Side-chain chemistry of a minibinder against a DUF2148 domain-containing protein

The site on this DUF2148 domain-containing protein, from the Terrabacteria group, posed a problem of mixed chemistry. Leucines, alanines and glycine-rich loop backbone lay among many acidic side chains and a few basic ones, so a binder had to cover nonpolar surface while accommodating the charges around it.

Target sequence: MIYDERAIREAQALDIAQKMLVAARTAPKGKGVDVVECAVVDGDERETLACAMEAIGKERGHQFFLRDAGCVRRSQCVVLVGTRAKMQGLNCGYCGFPTCGQKPAEAPCEINAVDVGIALGSAVSRAQLYGVDTRIMFSAGTAAARLGLLGEEVGQVYAIPVSISSKSPFFDRG

The starting design was a helical minibinder of 64 residues: RFEEAVRLVREAGSRKVAESGLRLLEFAERRMERWGQLDSPEARRRVRRALRELEELVEELENQ

Predicted complex (target, then binder):
């Protein structure tokens, strides 16, 4: 068998993204309760994500959402990492409410937000071993959350587009 | 979330995006079914309603 690098590039990006999901899942979690949700978006579903990003960007007046939608379209796939709204029950007050019982259902648990950040860092670190370009994107994560991609209760999502090329599309300004 | 997803997909105005949006919500439904912890009667009703709306949207855009 002979494998053309250009033809298998998307499959290689997806393989690396799956390894990034392992890194996100095994990352340390506070209290040991794992409410992190993950997926990978490729193919035509990236266009739906990008269109949602553009719609939200126009709705909110955020031009960087439009720029970032272009980055998503040029990527091979997009890793998603988010958290369910489930409270950890520590009554720590870090979310700004004195106790977990006083926290509104839609407000995120701060411990869960930290856990997502650690998971994102682990995923990006794993990607670096394979030389792919990545960038953590709030904009694409927002769109994924609004689309319900990881489920109804997963309202805090970050995205990591993955690109295999000679020049990173995520830093190309000109 | 699912009502919002339908709105965002409809706003794109493209049959390709509508078909992809349908697949995305089918993915969300499958996750709820497979991982029972993510499933609730209310969430199941909302995603099924959204799926029907997207199926209708795909049909509308096929007639253009």

Every effect described here rests on a computed assessment of a predicted complex, and neither structures nor outcomes were measured. Each mutant was made from the best binder so far, the incumbent, and compared with it.

With serine 20 to alanine and arginine 31 to phenylalanine in place, predicted binding fell sharply. In the binder's second helix, Ser20 had hydrogen bonded to target Thr48, while Arg31 had formed a salt bridge with target Glu37 and a hydrogen bond to the backbone of target Leu150. Neither new side chain could make such bonds. The mutant could not be placed reliably on the target, and the cost of each mutation remained unknown.

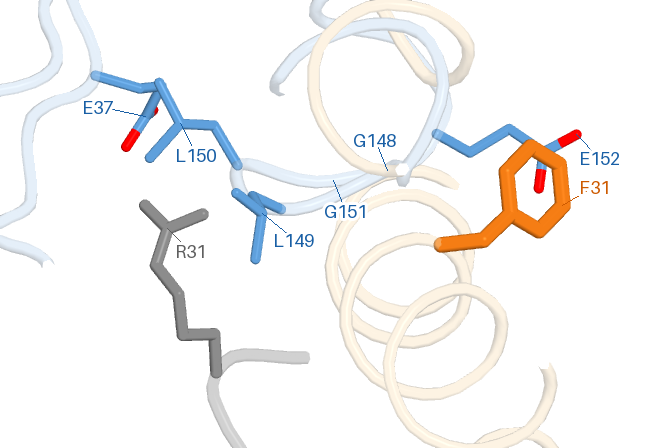
Arginine 31 to phenylalanine is laid onto the earlier pose, with the old side chain gray, the new one orange, and target Glu37 and Gly148 to Glu152 blue. Here and below, any dashes link polar atoms that lie close in one sampled model; the discussion ignores those that don't recur across predictions.

Arginine 1 to leucine with arginine 23 to glycine appeared highly detrimental to predicted binding. Binder Arg1 had rested against target Gly148 and bonded to the backbone of Glu152, and binder Arg23 had paired with target Glu45. No dependable pose emerged. Removing positive charges from beside acidic residues may have hurt, as may putting a flexible glycine into a helix.

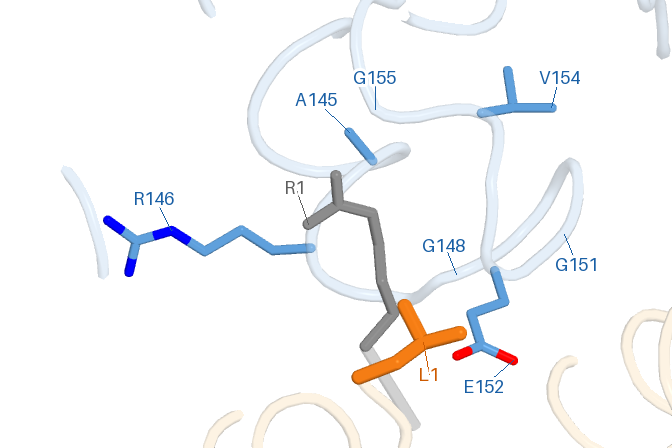
Arginine 1 to leucine is shown near target Arg146, Gly148 and Glu152.

Modelled binding after valine 17 to methionine and leucine 38 to arginine was far worse than that of the incumbent. Binder Val17 had sat against target Thr48, and the binder's loop residue Leu38 against target Arg84. The mutant's position was uncertain, so crowding by the longer methionine and repulsion between the arginines were only possible explanations.

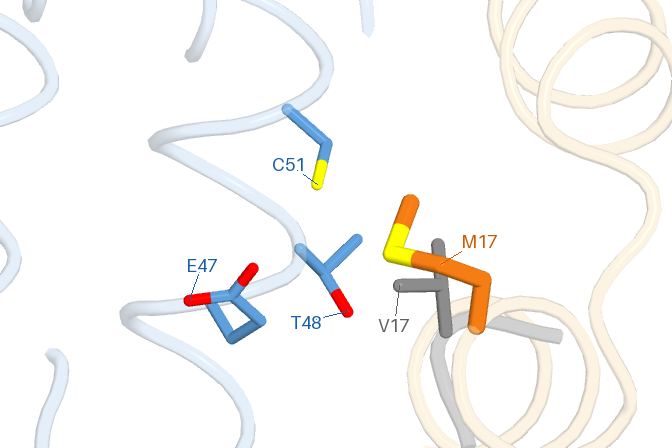
Valine 17 to methionine is shown with target Glu47, Thr48 and Cys51.

Following glutamine 37 to glutamate, the target was predicted to be bound better than by the incumbent. The glutamine, in a binder loop, had only grazed target Arg84, whereas the similarly sized glutamate formed a salt bridge with it. That pairing seemed to outweigh the like charges now close together, binder Glu37 near target Glu153 and binder Arg31 near target Arg84. This mutant replaced the starting design as the incumbent.

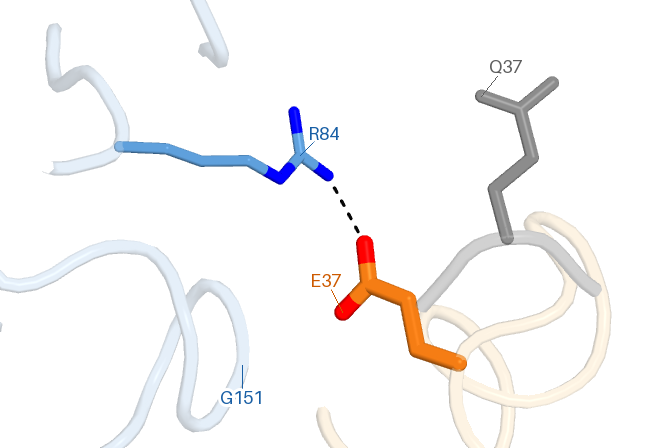
Glutamine 37 to glutamate is shown near target Arg84 and Gly151, with the old binder laid onto the new pose.

As a result of glutamate 4 to aspartate and arginine 15 to leucine, predicted affinity was gained, and both mutations were kept. In the binder's first helix, the shorter Asp4 preserved the salt bridge to target Arg146 and no longer lay close to target Glu59, which may have eased repulsion. Binder position 15 had no lasting target contact before or after, though a contribution from it could not be excluded. Elsewhere, binder Gly21 gained a backbone hydrogen bond to target Thr48, while the recently acquired bridge to target Arg84 was absent from this model.

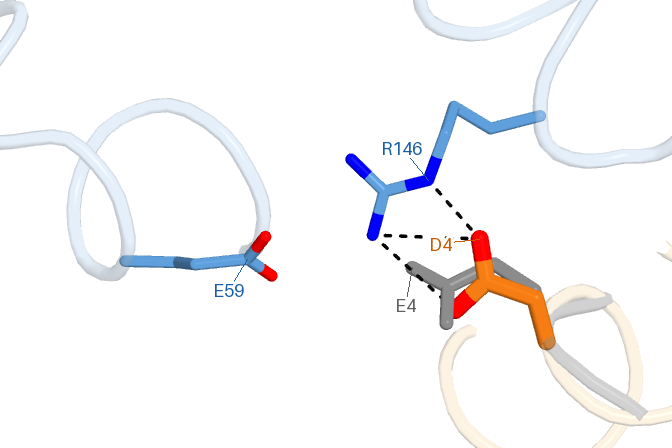
Glutamate 4 to aspartate is shown with target Glu59 and Arg146.

With alanine 12 to lysine and lysine 16 to glutamine in place, computed binding dropped steeply. Binder Ala12 had lain against target Cys51, and binder Lys16 had touched target Glu47 and formed a salt bridge with Asp44. The pair put a long charged side chain at a small nonpolar contact and removed a complementary charge. Either could have mattered, but there was no trustworthy complex to inspect.

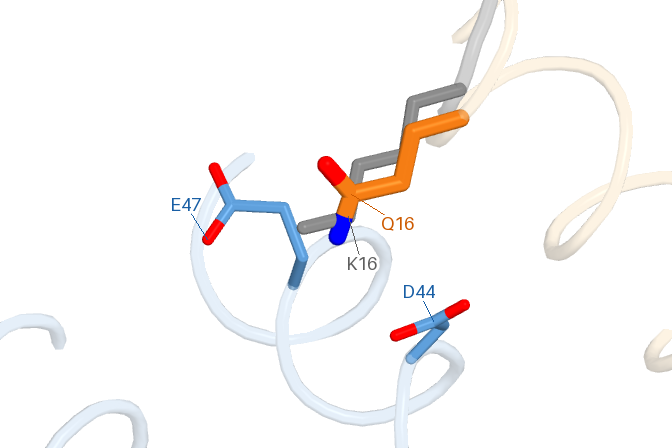
Lysine 16 to glutamine is shown beside target Asp44 and Glu47.

Leucine 24 to proline with arginine 31 to lysine appeared severely detrimental in the prediction, which gave no settled pose. Binder Leu24 had contacted target Leu147 and Leu149, and binder Arg31 had engaged target Glu37 and the Leu150 backbone. Lysine retained the positive charge, whereas proline lacks the amide hydrogen needed in the middle of a helix, making it the likelier cause.

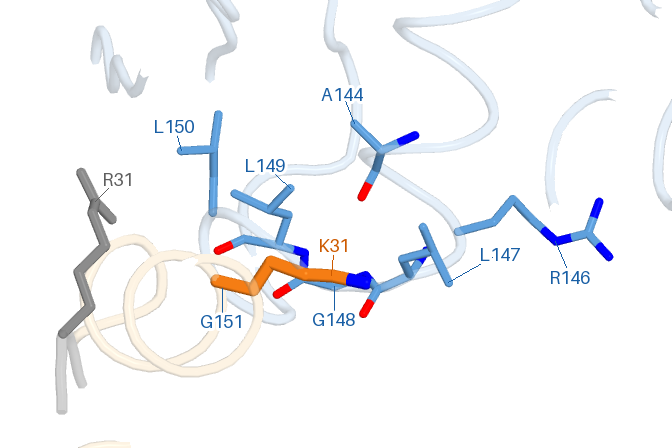
Arginine 31 to lysine is laid onto the earlier pose, with target Ala144 and Arg146 to Gly151 drawn.

Predicted binding after glycine 21 to alanine was worse than that of the incumbent. The backbone hydrogen bond from binder Gly21 to target Thr48 gave way to a glancing contact. Binder Val17 and Leu24 gained some packing, but binder Leu8 lost its hold on target Ala52 and Leu147. Even a methyl group at this close approach seemed enough to shift the seating of the helices.

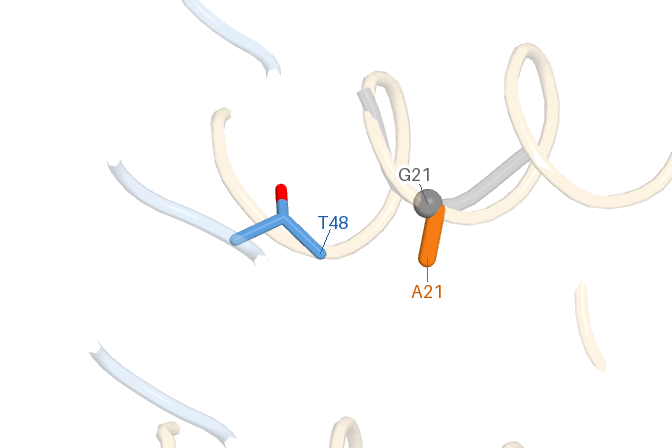
Glycine 21 to alanine is shown opposite target Thr48.

Following aspartate 4 to leucine and arginine 23 to alanine, the target was expected to be bound far more weakly than by the incumbent. Binder Leu4 reached target Ile56, Arg146 and Leu147 but gave up the salt bridge to Arg146. Binder Ala23 lost the arginine's bridges to target Asp44 and Glu45, and binder Ala5 and Leu8 shed some of their earlier contacts. The new nonpolar packing apparently could not repay these combined losses.

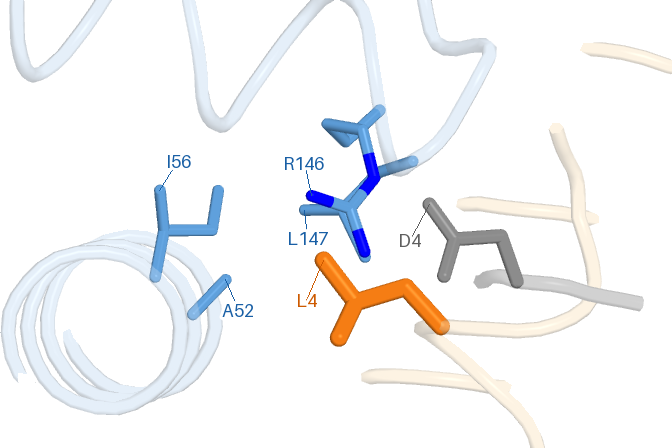
Aspartate 4 to leucine is shown among target Ala52, Ile56, Arg146 and Leu147.

As a result of glutamate 29 to lysine and arginine 31 to lysine, modelled affinity increased, and this mutant became the incumbent. Binder Lys31 kept the salt bridge to target Glu37, lay against Leu150, and hydrogen bonded to the backbone of target Cys38 in place of that of Leu150. Nearby, binder Met32 gained contact with target Glu152, and binder Trp35 with target Val35 and Glu37, although the binder's Lys16 bridge and Gly21 hydrogen bond disappeared. Binder Lys29 made no persistent contact, but its charge might have suited the acidic target, so neither mutation earned sole credit. The result strengthened the case that proline had caused the earlier failure involving Lys31.

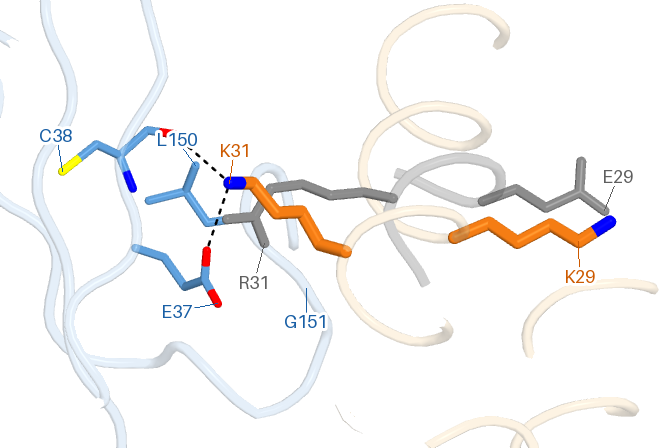
Arginine 31 to lysine and glutamate 29 to lysine are shown with target Glu37, Cys38, Leu150 and Gly151.

With phenylalanine 2 to tryptophan and leucine 24 to phenylalanine in place, predicted binding stayed about level. Binder Trp2 added a hydrogen bond to target Glu152, and binder Phe24 added contact with target Leu147, while binder Asp4 and Ser20 lost some packing. The larger aromatic groups seemed to fit without net benefit and were not kept.

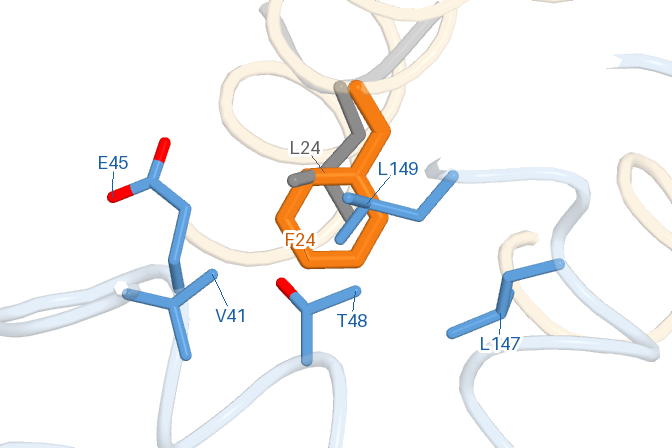
Leucine 24 to phenylalanine is shown among target Val41, Glu45, Thr48, Leu147 and Leu149.

Glutamate 55 to glutamine appeared inconsequential for computed binding. This position in the binder's third helix had no regular contact with the target in either form, and removing its negative charge gave no reason to replace the incumbent.

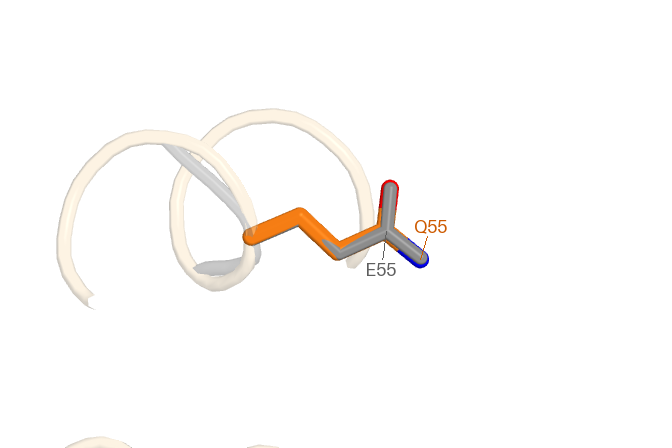
Glutamate 55 to glutamine is shown with no target residue near enough to draw.

Modelled binding after alanine 28 to histidine was worse than that of the incumbent. Binder Ala28 had only brushed the target loop at Gly148, Leu149 and Gly151. Histidine pressed against that loop and hydrogen bonded to Gly148 and Glu152, but binder Phe2 lost contact with those same residues, and binder Lys31 lost packing against target Glu37. The ring seemed to win its bonds at the expense of other side chains.

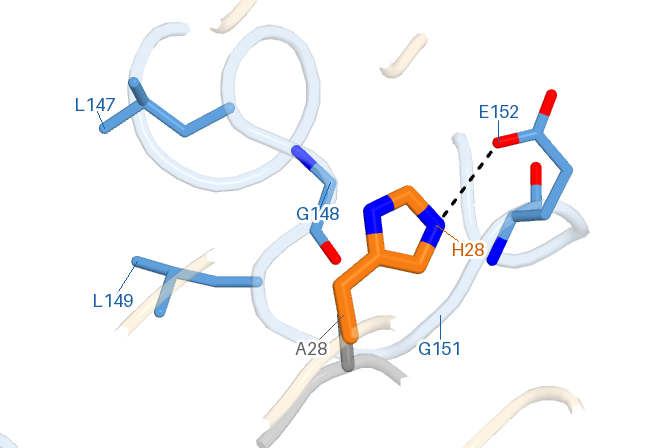
Alanine 28 to histidine is shown against target Gly148, Leu149, Gly151 and Glu152.

Following alanine 28 to leucine and methionine 32 to asparagine, the target was predicted to be bound far less well than by the incumbent. Binder Leu28 gained no firmer contact than alanine had, and the shorter, polar Asn32 lost methionine's packing against target Gly151 and Glu152. Binder Phe27 also came away from target Ala39 and Leu149, suggesting that the pair had unseated this stretch of the second helix.

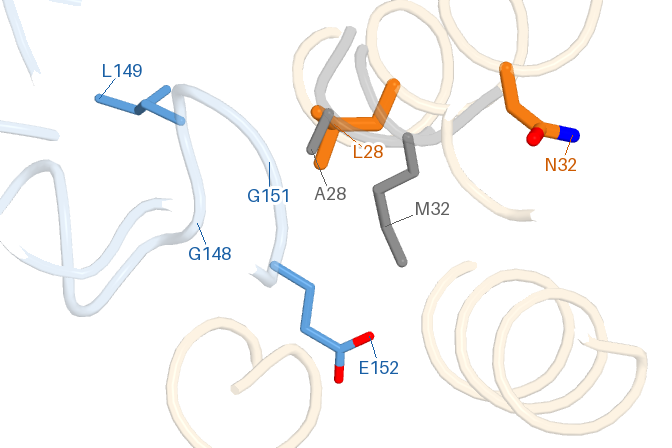
Alanine 28 to leucine and methionine 32 to asparagine are shown with target Gly148, Leu149, Gly151 and Glu152.

As a result of phenylalanine 27 to alanine and arginine 46 to tryptophan, predicted affinity was reduced. Binder Ala27 could not reach target Ala39 and Leu149, the nonpolar patch that the ring had covered. In the binder's third helix, Trp46 offered nothing in place of the salt bridge to target Glu152. Either loss could have accounted for the decline.

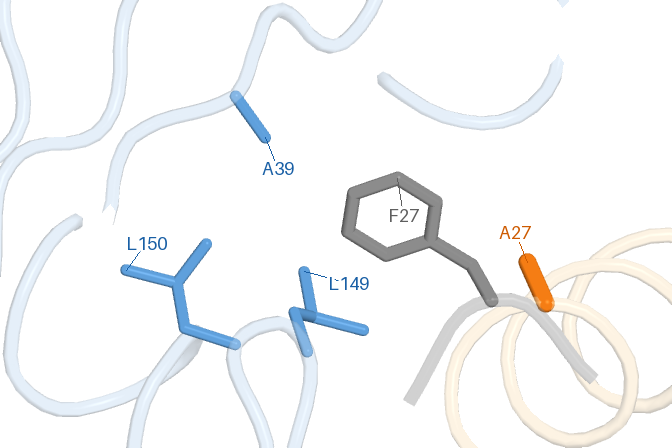
Phenylalanine 27 to alanine is shown beside target Ala39, Leu149 and Leu150.

With arginine 7 to asparagine in place, computed binding held roughly steady, and the incumbent was retained. Binder Arg7 had formed a salt bridge with target Glu59 while lying near the positive target Arg146. Asparagine engaged neither, so the lost attraction and the relieved repulsion may have cancelled.

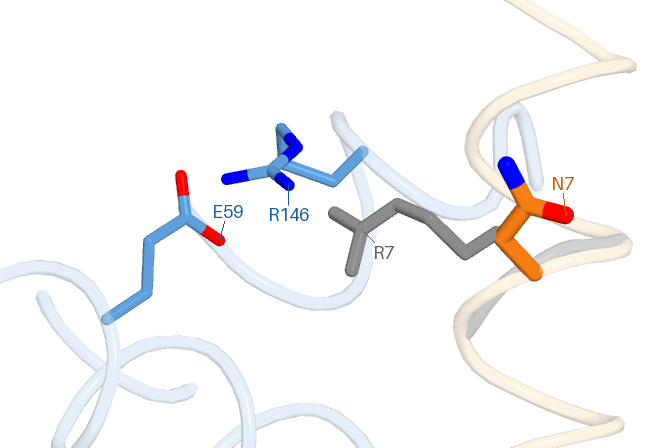
Arginine 7 to asparagine is shown with target Glu59 and Arg146.

Alanine 28 to glycine with arginine 46 to glycine appeared to make little difference to predicted binding, and neither was adopted. Binder Gly28 still skimmed the target loop, while the bridge from binder position 46 to target Glu152 and the bond from binder Lys31 to target Cys38 were lost. Unless Gly28 had compensated, that bridge was dispensable, which pointed to the missing Phe27 ring as the likelier problem in the mutant carrying Ala27 and Trp46.

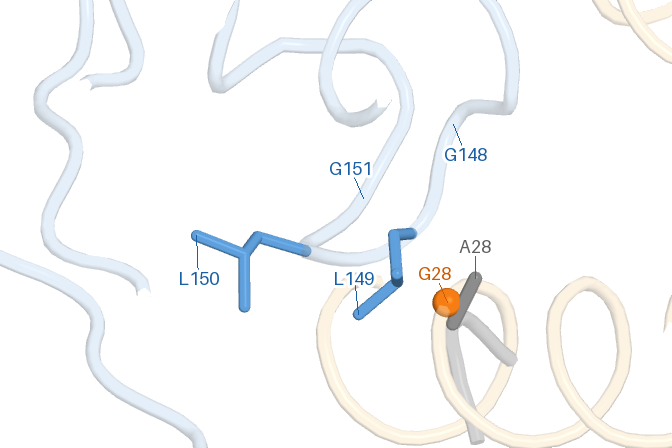
Alanine 28 to glycine is shown facing target Gly148 to Gly151.

Expected binding after methionine 32 to isoleucine was worse than that of the incumbent. Binder Ile32 lost contact with target Gly151 and Glu152, binder Trp35 left target Val35 and Glu37, and binder Lys31 lost its bond to target Cys38. Contacts gained elsewhere did not make up the difference. Since isoleucine is also nonpolar, methionine's length and unbranched flexibility were probably what suited this position.

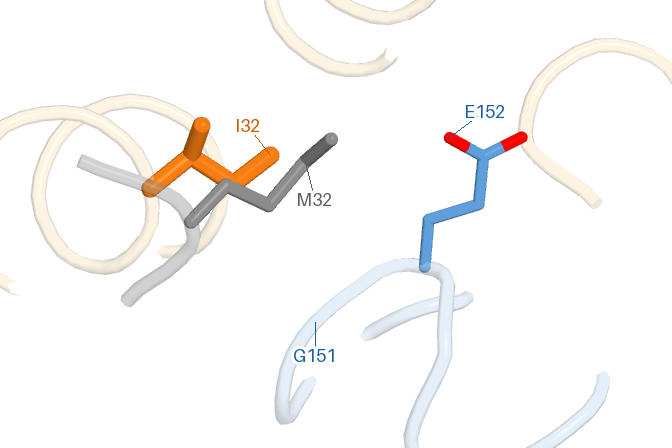
Methionine 32 to isoleucine is shown near target Gly151 and Glu152.

The best design overall carried glutamate 4 to aspartate, arginine 15 to leucine, glutamate 29 to lysine, arginine 31 to lysine and glutamine 37 to glutamate. Its interface was modelled with confidence, and it was predicted to bind far better than the starting design.

Final sequence: RFEDAVRLVREAGSLKVAESGLRLLEFAKRKMERWGELDSPEARRRVRRALRELEELVEELENQ

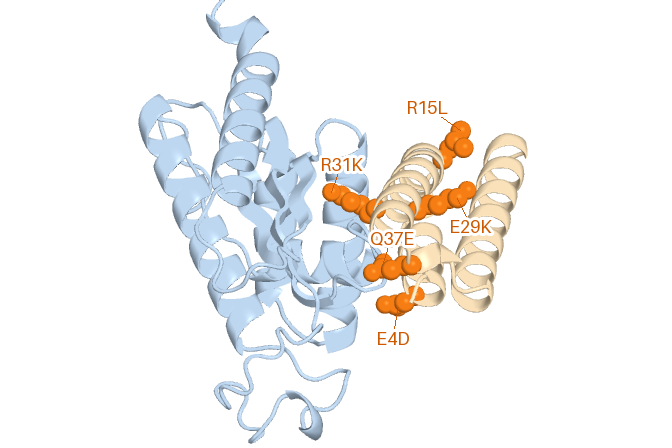
The final complex is shown with the target pale blue, the binder pale orange, and side chains that differ from the start as orange spheres.

The predictions favored a binder whose first two helices laid nonpolar side chains along the target. Binder Leu8 covered target Ala52, Ile56 and Leu147, though it was never varied, and binder Leu24 and Phe27 shared target Leu149. Position 24 appeared to accept leucine or phenylalanine, position 27 seemed to need its bulk, and position 32 preferred methionine against target Gly151 and Glu152. Where the second helix ran close to the target, small residues were favored: glycine at 21, and alanine or perhaps glycine at 28.

Around that core, the predictions favored complementary charges: a short acid at binder position 4 for target Arg146, an acid at binder position 37 for target Arg84, arginine at 23 for target Glu45, and lysine at 31 for target Glu37. Of these, only the acid at 37 was tested alone, and the bridges from binder Arg7 and Arg46 appeared optional. The models argued against added bulk at binder positions 21 and 28, a shorter or branched side chain at 32, and probably proline within the second helix. They also disfavored every paired change that stripped the charge from binder position 4, 16, 23 or 31, even where new nonpolar contacts formed in its place.